# A minibinder for a Margulisiibacteriota transcriptional repressor

The starting design is a minibinder of 86 residues with two main helices, and modelling finds no convincing position for it on the target. That target is a transcriptional repressor, or possibly one domain of it, from an unclassified member of Candidatus Margulisiibacteriota.

Target sequence: MIDAKIYFTDFLKEKNLNMTHQREIILDTFLSIEDHLSVDELTMYVRKKDPAVGNATVFRTLKLFVDAGIAQEVTFGLERVRYEHKYGHSHHDHLVCSVCGKCIEAVDPRIEILQKELCTKYEFELVEHKLEIFGICKECNQSKQ

Starting design: LEHLIRVLQAAQAFAQDLRSLIEGTIAAMKARVAAGVADPDNEEDIELREYYEHLLGNLDRAERKVAMLQEMVKEQYPKEVAEANQ

A model of the two together, with the target as the first chain:
Amino acid sequence: MIDAKIYFTDFLKEKNLNMTHQREIILDTFLSIEDHLSVDELTMYVRKKDPAVGNATVFRTLKLFVDAGIAQEVTFGLERVRYEHKYGHSHHDHLVCSVCGKCIEAVDPRIEILQKELCTKYEFELVEHKLEIFGICKECNQSKQ
Amino acid sequence: LEHLIRVLQAAQAFAQDLRSLIEGTIAAMKARVAAGVADPDNEEDIELREYYEHLLGNLDRAERKVAMLQEMVKEQYPKEVAEANQ
């Protein structure tokens, strides 16, 4: 396993950027949390270690994580954009309510099988997938009758 | 109806939170201009500008969500709304 800090430092160097103390704290904090985090949520955790860190710095660092392949953006309807890291993370698909934004993490192995079959049909090598299914949750459906 | 109204109110509150964050980001950018340290190539100014643009995009989406929810309330319960206005 490649050390994420070394990998990110090399990525920053290629972009003529430096692994600052603030970026290091943000990375360590982000990797320690197994959850989908918004900019303000991650900033809250980071500020426990360094109160000088603001939302703008966290946002830019998260964008660098996405560019480096350490993180991906997860969007749930019209709510906040969230980020999750890719290190040791279990793969989840998402069911998102179009009305209230409720997100359910879902896994069905049959979807994985169908995706491999589809890739084989078109002679694609499956590398990764993202699946977000938009619908209406039980509670919002009950409100509509 | 009450659930849909609560969802609408949460969306409105989120949009207001975004407006507050935008105002704070603008204030930070203005403070750097006033202090004579603003530079479009400086990392701190780049961070503020990128975050500002991100917040504007989020606000646009949040306002569209609010508008959609308002129409859903109006369409789903027009009789109740009409009676309340009499």

All structures and all effects of sequence changes are computed, not measured. Every change is made in the binder, and each variant is compared with the working design, the best one so far.

## F14W and E43Q

Phe14 in helix 1 becomes a larger aromatic, and Glu43 in helix 2 loses its charge. Neither has reliable contacts beforehand. The predicted takeaway is that binding improves, and both changes enter the working design.

Trp14 lies against the target's Glu79 and Arg80, while Gln43 finds no lasting partner. The broad indole may help seat the binder on that loop, but the pair cannot be separated here.

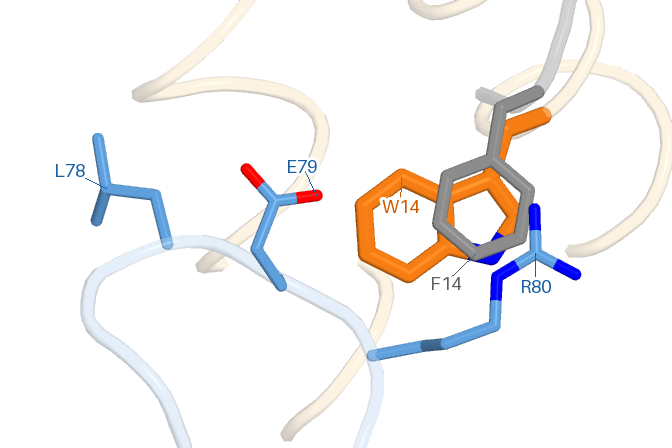
F14W beside the target's Leu78, Glu79 and Arg80, with the old side chain gray, the new one orange and target residues blue. The close-ups each come from a single predicted structure, whose polar contacts are dashed; the description keeps to bonds found in a majority of the models.

## Y77W

Tyr77, in a loop after helix 2, hydrogen-bonds to the backbone of the target's Ser143. With Y77W, the binder is expected to bind about as tightly, and Tyr77 stays.

Tryptophan makes no consistent contact, which suggests that the tyrosine's bond contributes little.

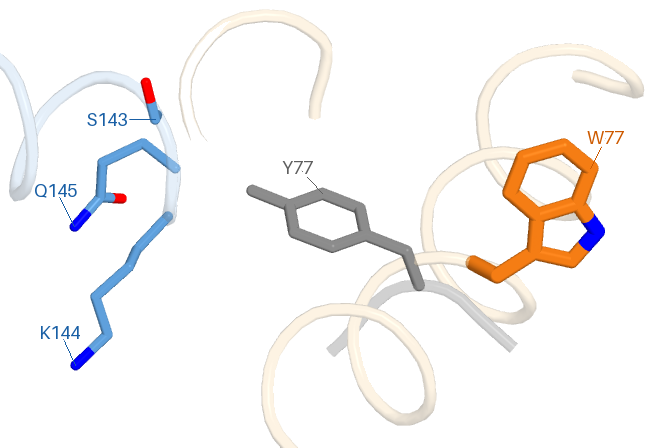
Y77W with the target's Ser143, Lys144 and Gln145.

## H54F

His54 in helix 2 rests on the target's Val39, Phe59 and Val81. H54F leaves the binder's modelled hold tighter and is carried forward.

Phe54 meets the same residues, although binder Gln76 loses touch with the target's Lys144. The patch is hydrophobic, so it probably suits a phenyl ring better than an imidazole, whose polar nitrogens are costly to bury.

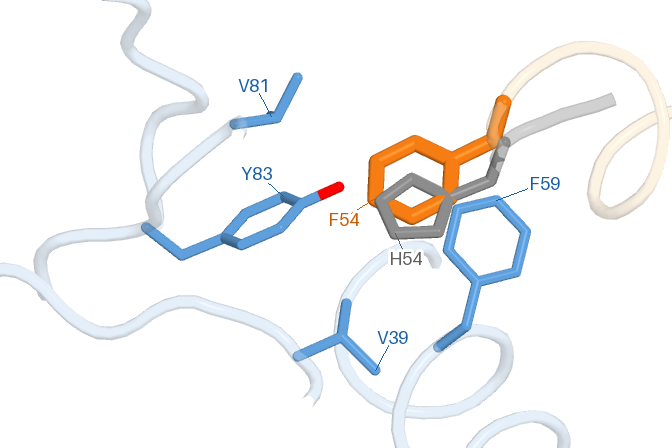
H54F with the target's Val39, Phe59, Val81 and Tyr83.

## M72W

Met72 in helix 2 leans on the target's Val99. The computed interaction of the M72W variant is far weaker than that of the working design, which keeps Met72.

The binder no longer settles into a credible pose. A rigid, bulky indole may not fit where flexible methionine does, but no reliable structure is available to confirm a clash.

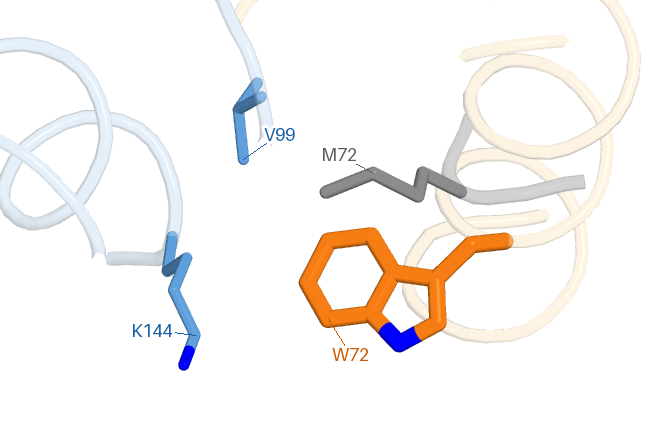
M72W laid onto the earlier design's pose, with the target's Val99 and Lys144.

## Y77E

An acid replaces Tyr77, the loop residue bonded to the target's Ser143 backbone. The Y77E variant is predicted to bind about as well as the working design and is not adopted.

Glu77 has no stable partner. With both an aromatic and an acid tolerated, this position appears peripheral.

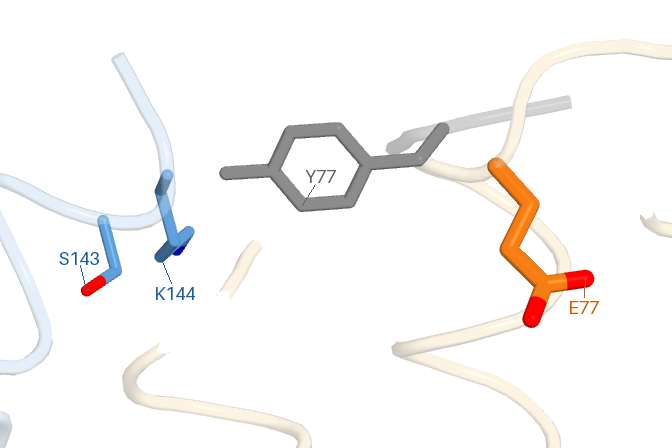
Y77E with the target's Ser143 and Lys144.

## W14E and M68L

Trp14 sits against the target's Glu79 and Arg80, while Met68 in helix 2 only grazes its Leu78, Ser98 and Val99. With both replaced, the binder performs like the working design in the prediction, so neither change is kept.

Glu14 forms a salt bridge with Arg80, and Leu68 makes no persistent contact. Binder Leu18, Leu21 and Tyr51 also pick up the target's Arg80, Asp40 and Val39, respectively. These gains may offset the lost ring, so tryptophan does not seem indispensable.

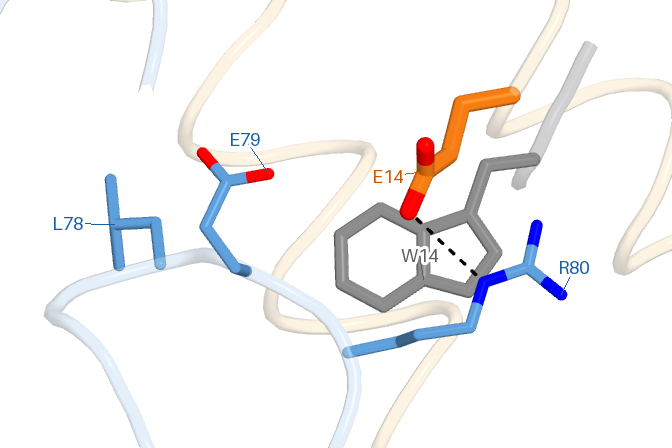
W14E with the target's Leu78, Glu79 and Arg80.

## Q43E

This change restores the original glutamate in place of Gln43, which has no steady partner on the target. Predicted binding improves, and Glu43 joins the working design.

Glu43 forms salt bridges with the target's Arg23 and Arg60. Binder Glu47 gives up its own bridge to Arg60, settles against the target's Ala56 and Thr57, and hydrogen-bonds to the latter. A negative charge near these arginines is the likely benefit. The result also suggests that F14W drove the gain when it was paired with E43Q.

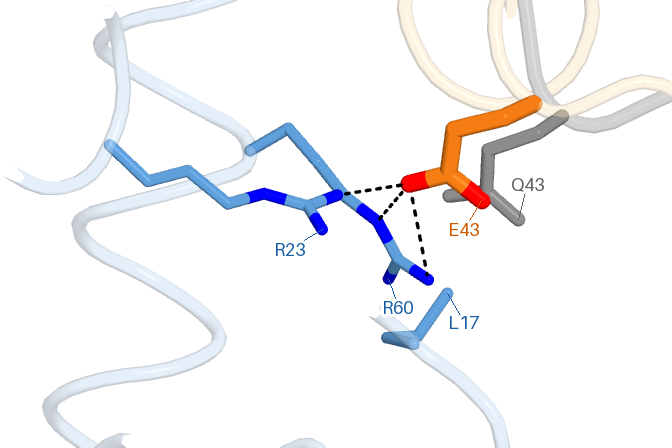
Q43E with the target's Leu17, Arg23 and Arg60, the old binder laid onto the new pose.

## K65I

Lys65 in helix 2 lies along the target's Leu78 and forms a salt bridge with its Glu79. With K65I, the binder is expected to bind less tightly, so Lys65 remains.

Isoleucine still touches Leu78 but cannot pair with Glu79. Binder Arg61 and Arg64 come off Leu78, and binder Glu50 leaves the target's Lys63. New contacts from His3, Arg61 and Met68 of the binder apparently do not compensate. Lysine probably fits because it offers both a hydrocarbon stem and a charged tip.

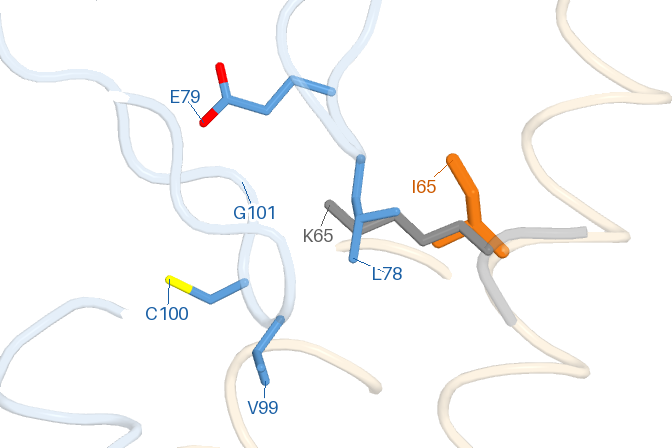
K65I with the target's Leu78, Glu79, Val99, Cys100 and Gly101.

## R61P

Arg61 in helix 2 stretches across the target's Thr75, Leu78 and Glu79. R61P leaves the modelled hold much as it was and is not carried forward.

Pro61 retains only Leu78. Binder Trp14 loses Glu79, while binder Lys65 gains a hydrogen bond to the target's Val99 backbone. The arginine's reach seems dispensable. Proline usually strains a helix, and the contacts do not explain why it is tolerated.

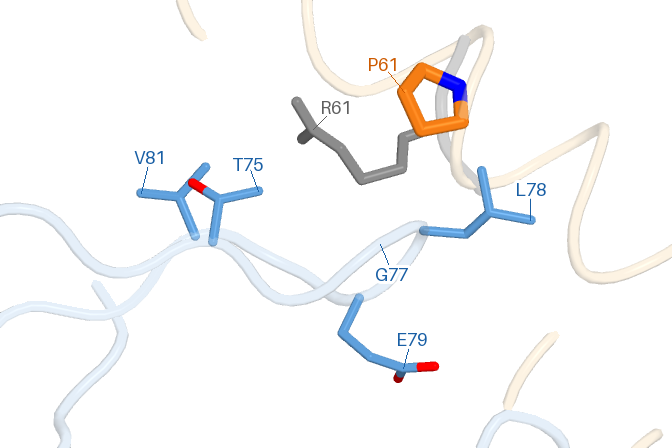
R61P with the target's Thr75, Gly77, Leu78, Glu79 and Val81.

## E47H and Y51N

Both positions lie on one face of helix 2. Glu47 contacts the target's Ala56, Thr57 and Arg60, with a hydrogen bond to Thr57. Tyr51 covers the target's Asn55, Ala56 and Phe59, with a hydrogen bond to Asn55. The variant's computed interaction is far weaker than the working design's, and both changes are dropped.

No trustworthy pose remains. Removing an acid beside Arg60 and a ring beside Phe59 plausibly undermines a central anchor, though either change could be mainly responsible.

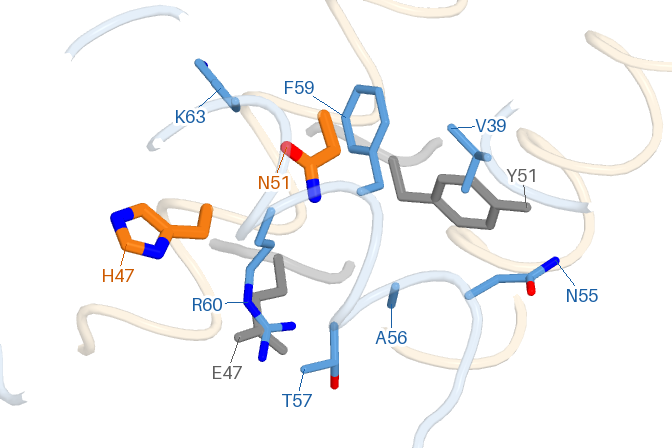
Y51N and E47H with the target's Val39, Asn55, Ala56, Thr57, Phe59, Arg60 and Lys63.

## H3I

His3, near the start of helix 1, touches the target's Glu139, Cys140 and Ser143. The H3I variant is predicted to bind about as well as the working design, so His3 stays.

Ile3 just brushes the target's Ile136. Binder Val7 shifts from the target's Cys100 to Ser98, Ala10 replaces Met72 against the target's Val99, and binder Arg6 reaches the target's Lys144. This end of the interface seems able to trade contacts at little cost.

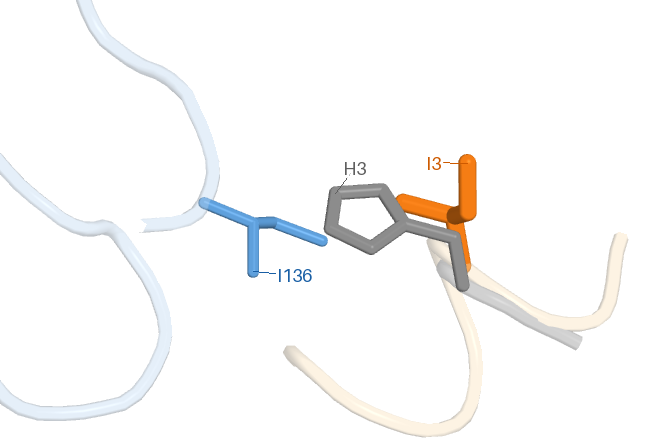
H3I with the target's Ile136, the old binder laid onto the new pose.

## L1M and E43D

Leu1, at the binder's tip, skims the target's Ser143, and Glu43 forms salt bridges with its Arg23 and Arg60. In the prediction, this variant performs like the working design, and neither change is taken up.

Met1 has no regular contact, and the shorter Asp43 only grazes the target's Leu17 and Arg60. Binder Glu47 also loses packing against the target's Thr57, and Glu50 against its Lys63. Since aspartate keeps the charge that glutamine lacks, general attraction to this basic patch may matter more than exact salt bridges.

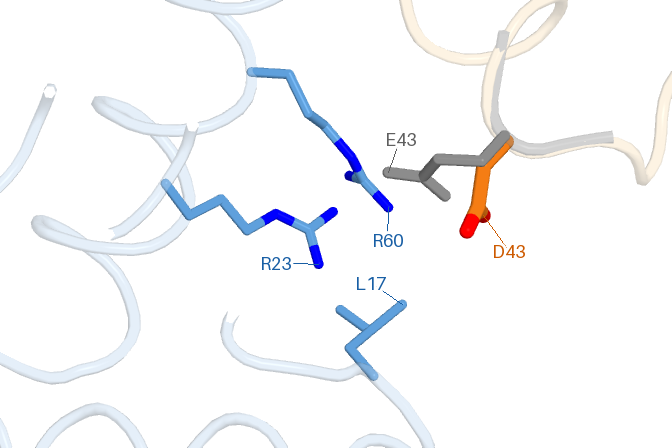
E43D with the target's Leu17, Arg23 and Arg60.

## H3T

A small polar residue replaces His3, which lies against the target's Glu139, Cys140 and Ser143. Predicted binding holds steady, and the working design is unchanged.

Like isoleucine, Thr3 scarcely reaches the target's Ile136, and binder Val7, Ala10 and Met72 trade contacts in the same way. Binder Arg61 adds a hydrogen bond to the target's Gly77 backbone. Position 3 appears permissive.

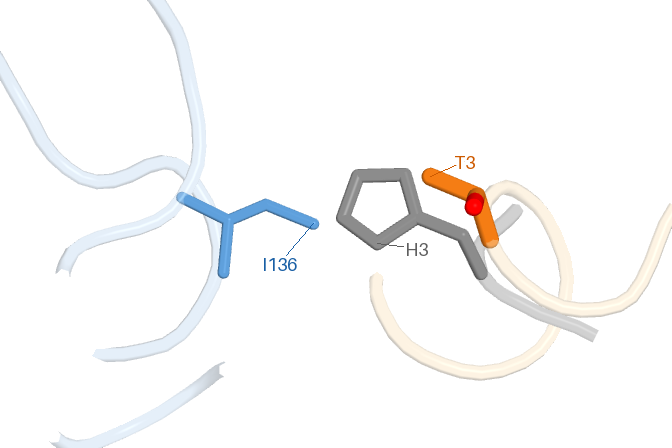
H3T with the target's Ile136, the old binder laid onto the new pose.

## L21K

Leu21 in helix 1 makes only glancing contact with the target's Asp40 and Asn55. With L21K, the binder is expected to bind more tightly, and the change is kept.

Lys21 forms a salt bridge with Asp40, giving that acid a partner that leucine cannot provide. This likely outweighs the repulsion from binder Asp17, which now also lies near Asp40.

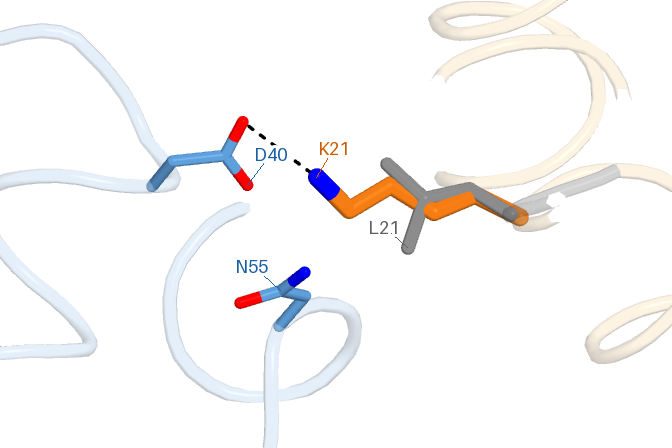
L21K with the target's Asp40 and Asn55.

## N58E

Asn58 in helix 2 hardly reaches the target's Arg80 and Val81. N58E tightens the modelled hold and enters the working design.

Glu58 lies against both residues and hydrogen-bonds to the Val81 backbone. Its extra length probably closes the gap. The nearby arginine may also favor an acid, although no salt bridge appears.

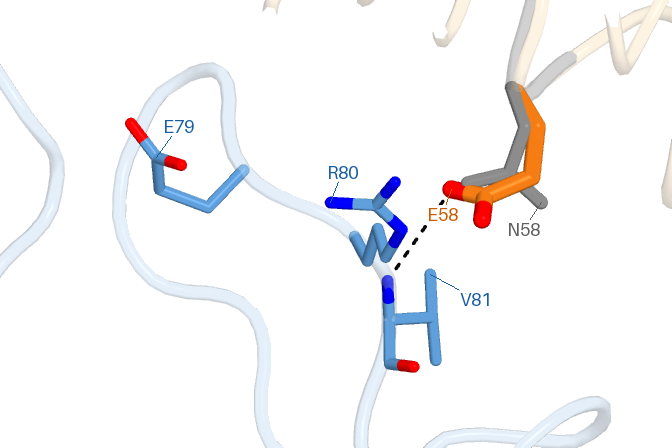
N58E with the target's Glu79, Arg80 and Val81.

## Y51W

Tyr51 rests on the target's Asn55, Ala56 and Phe59 and hydrogen-bonds to Asn55. The Y51W variant's computed interaction is about as strong as the working design's, so Tyr51 remains.

Trp51 loses the hydrogen bond but keeps the packing and extends it to the target's Val39. The extra surface may balance the lost bond.

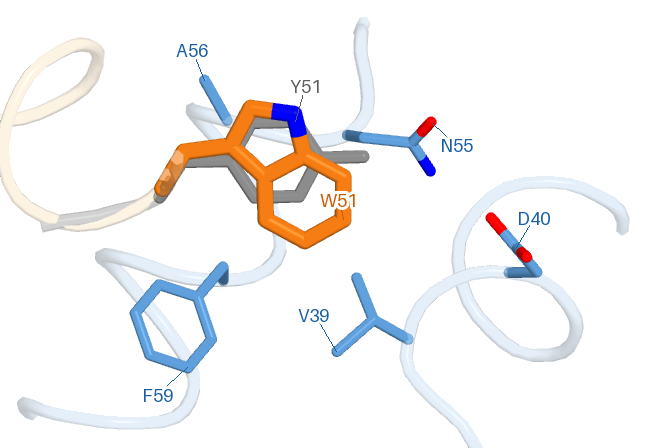
Y51W with the target's Val39, Asp40, Asn55, Ala56 and Phe59.

## The final design

The best design overall is the N58E variant, which differs from the start by F14W, L21K, H54F and N58E. It has a confidently modelled interface and is predicted to bind far better than the starting design.

Final sequence: LEHLIRVLQAAQAWAQDLRSKIEGTIAAMKARVAAGVADPDNEEDIELREYYEFLLGELDRAERKVAMLQEMVKEQYPKEVAEANQ

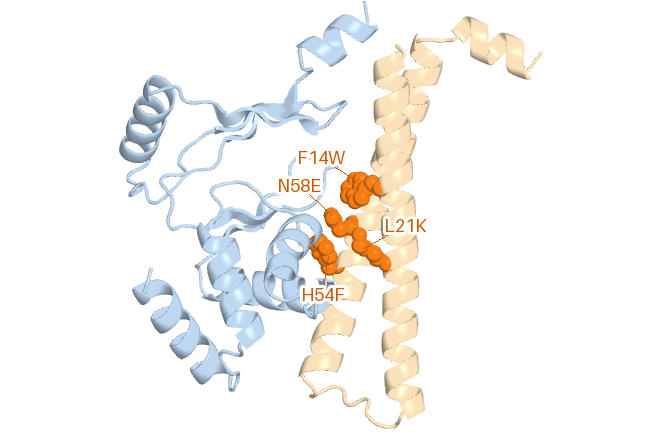
The whole final complex, with the target pale blue, the binder pale orange and side chains that differ from the start as orange spheres.

## What this target wants from a binder

The predictions favor an interface carried mainly by helix 2. At its center, binder Phe54 covers the target's hydrophobic Val39, Phe59 and Val81, alongside a large aromatic, tyrosine or tryptophan, at position 51.

Around that core, they favor complementary charges. Binder Glu43, Glu47 and Glu50 face the region of the target's Arg23, Arg60 and Lys63, though only position 43 is tested alone. Lys21 pairs with the target's Asp40, and Lys65 with its Glu79. Glu58 reaches the target's Val81 backbone, while Trp14 lies by its Arg80, where glutamate may also serve. Binder positions 3, 61 and 77 look tolerant.

The predictions argue against tryptophan at position 72, isoleucine for Lys65, neutral glutamine at 43, and the combination of histidine at 47 with asparagine at 51.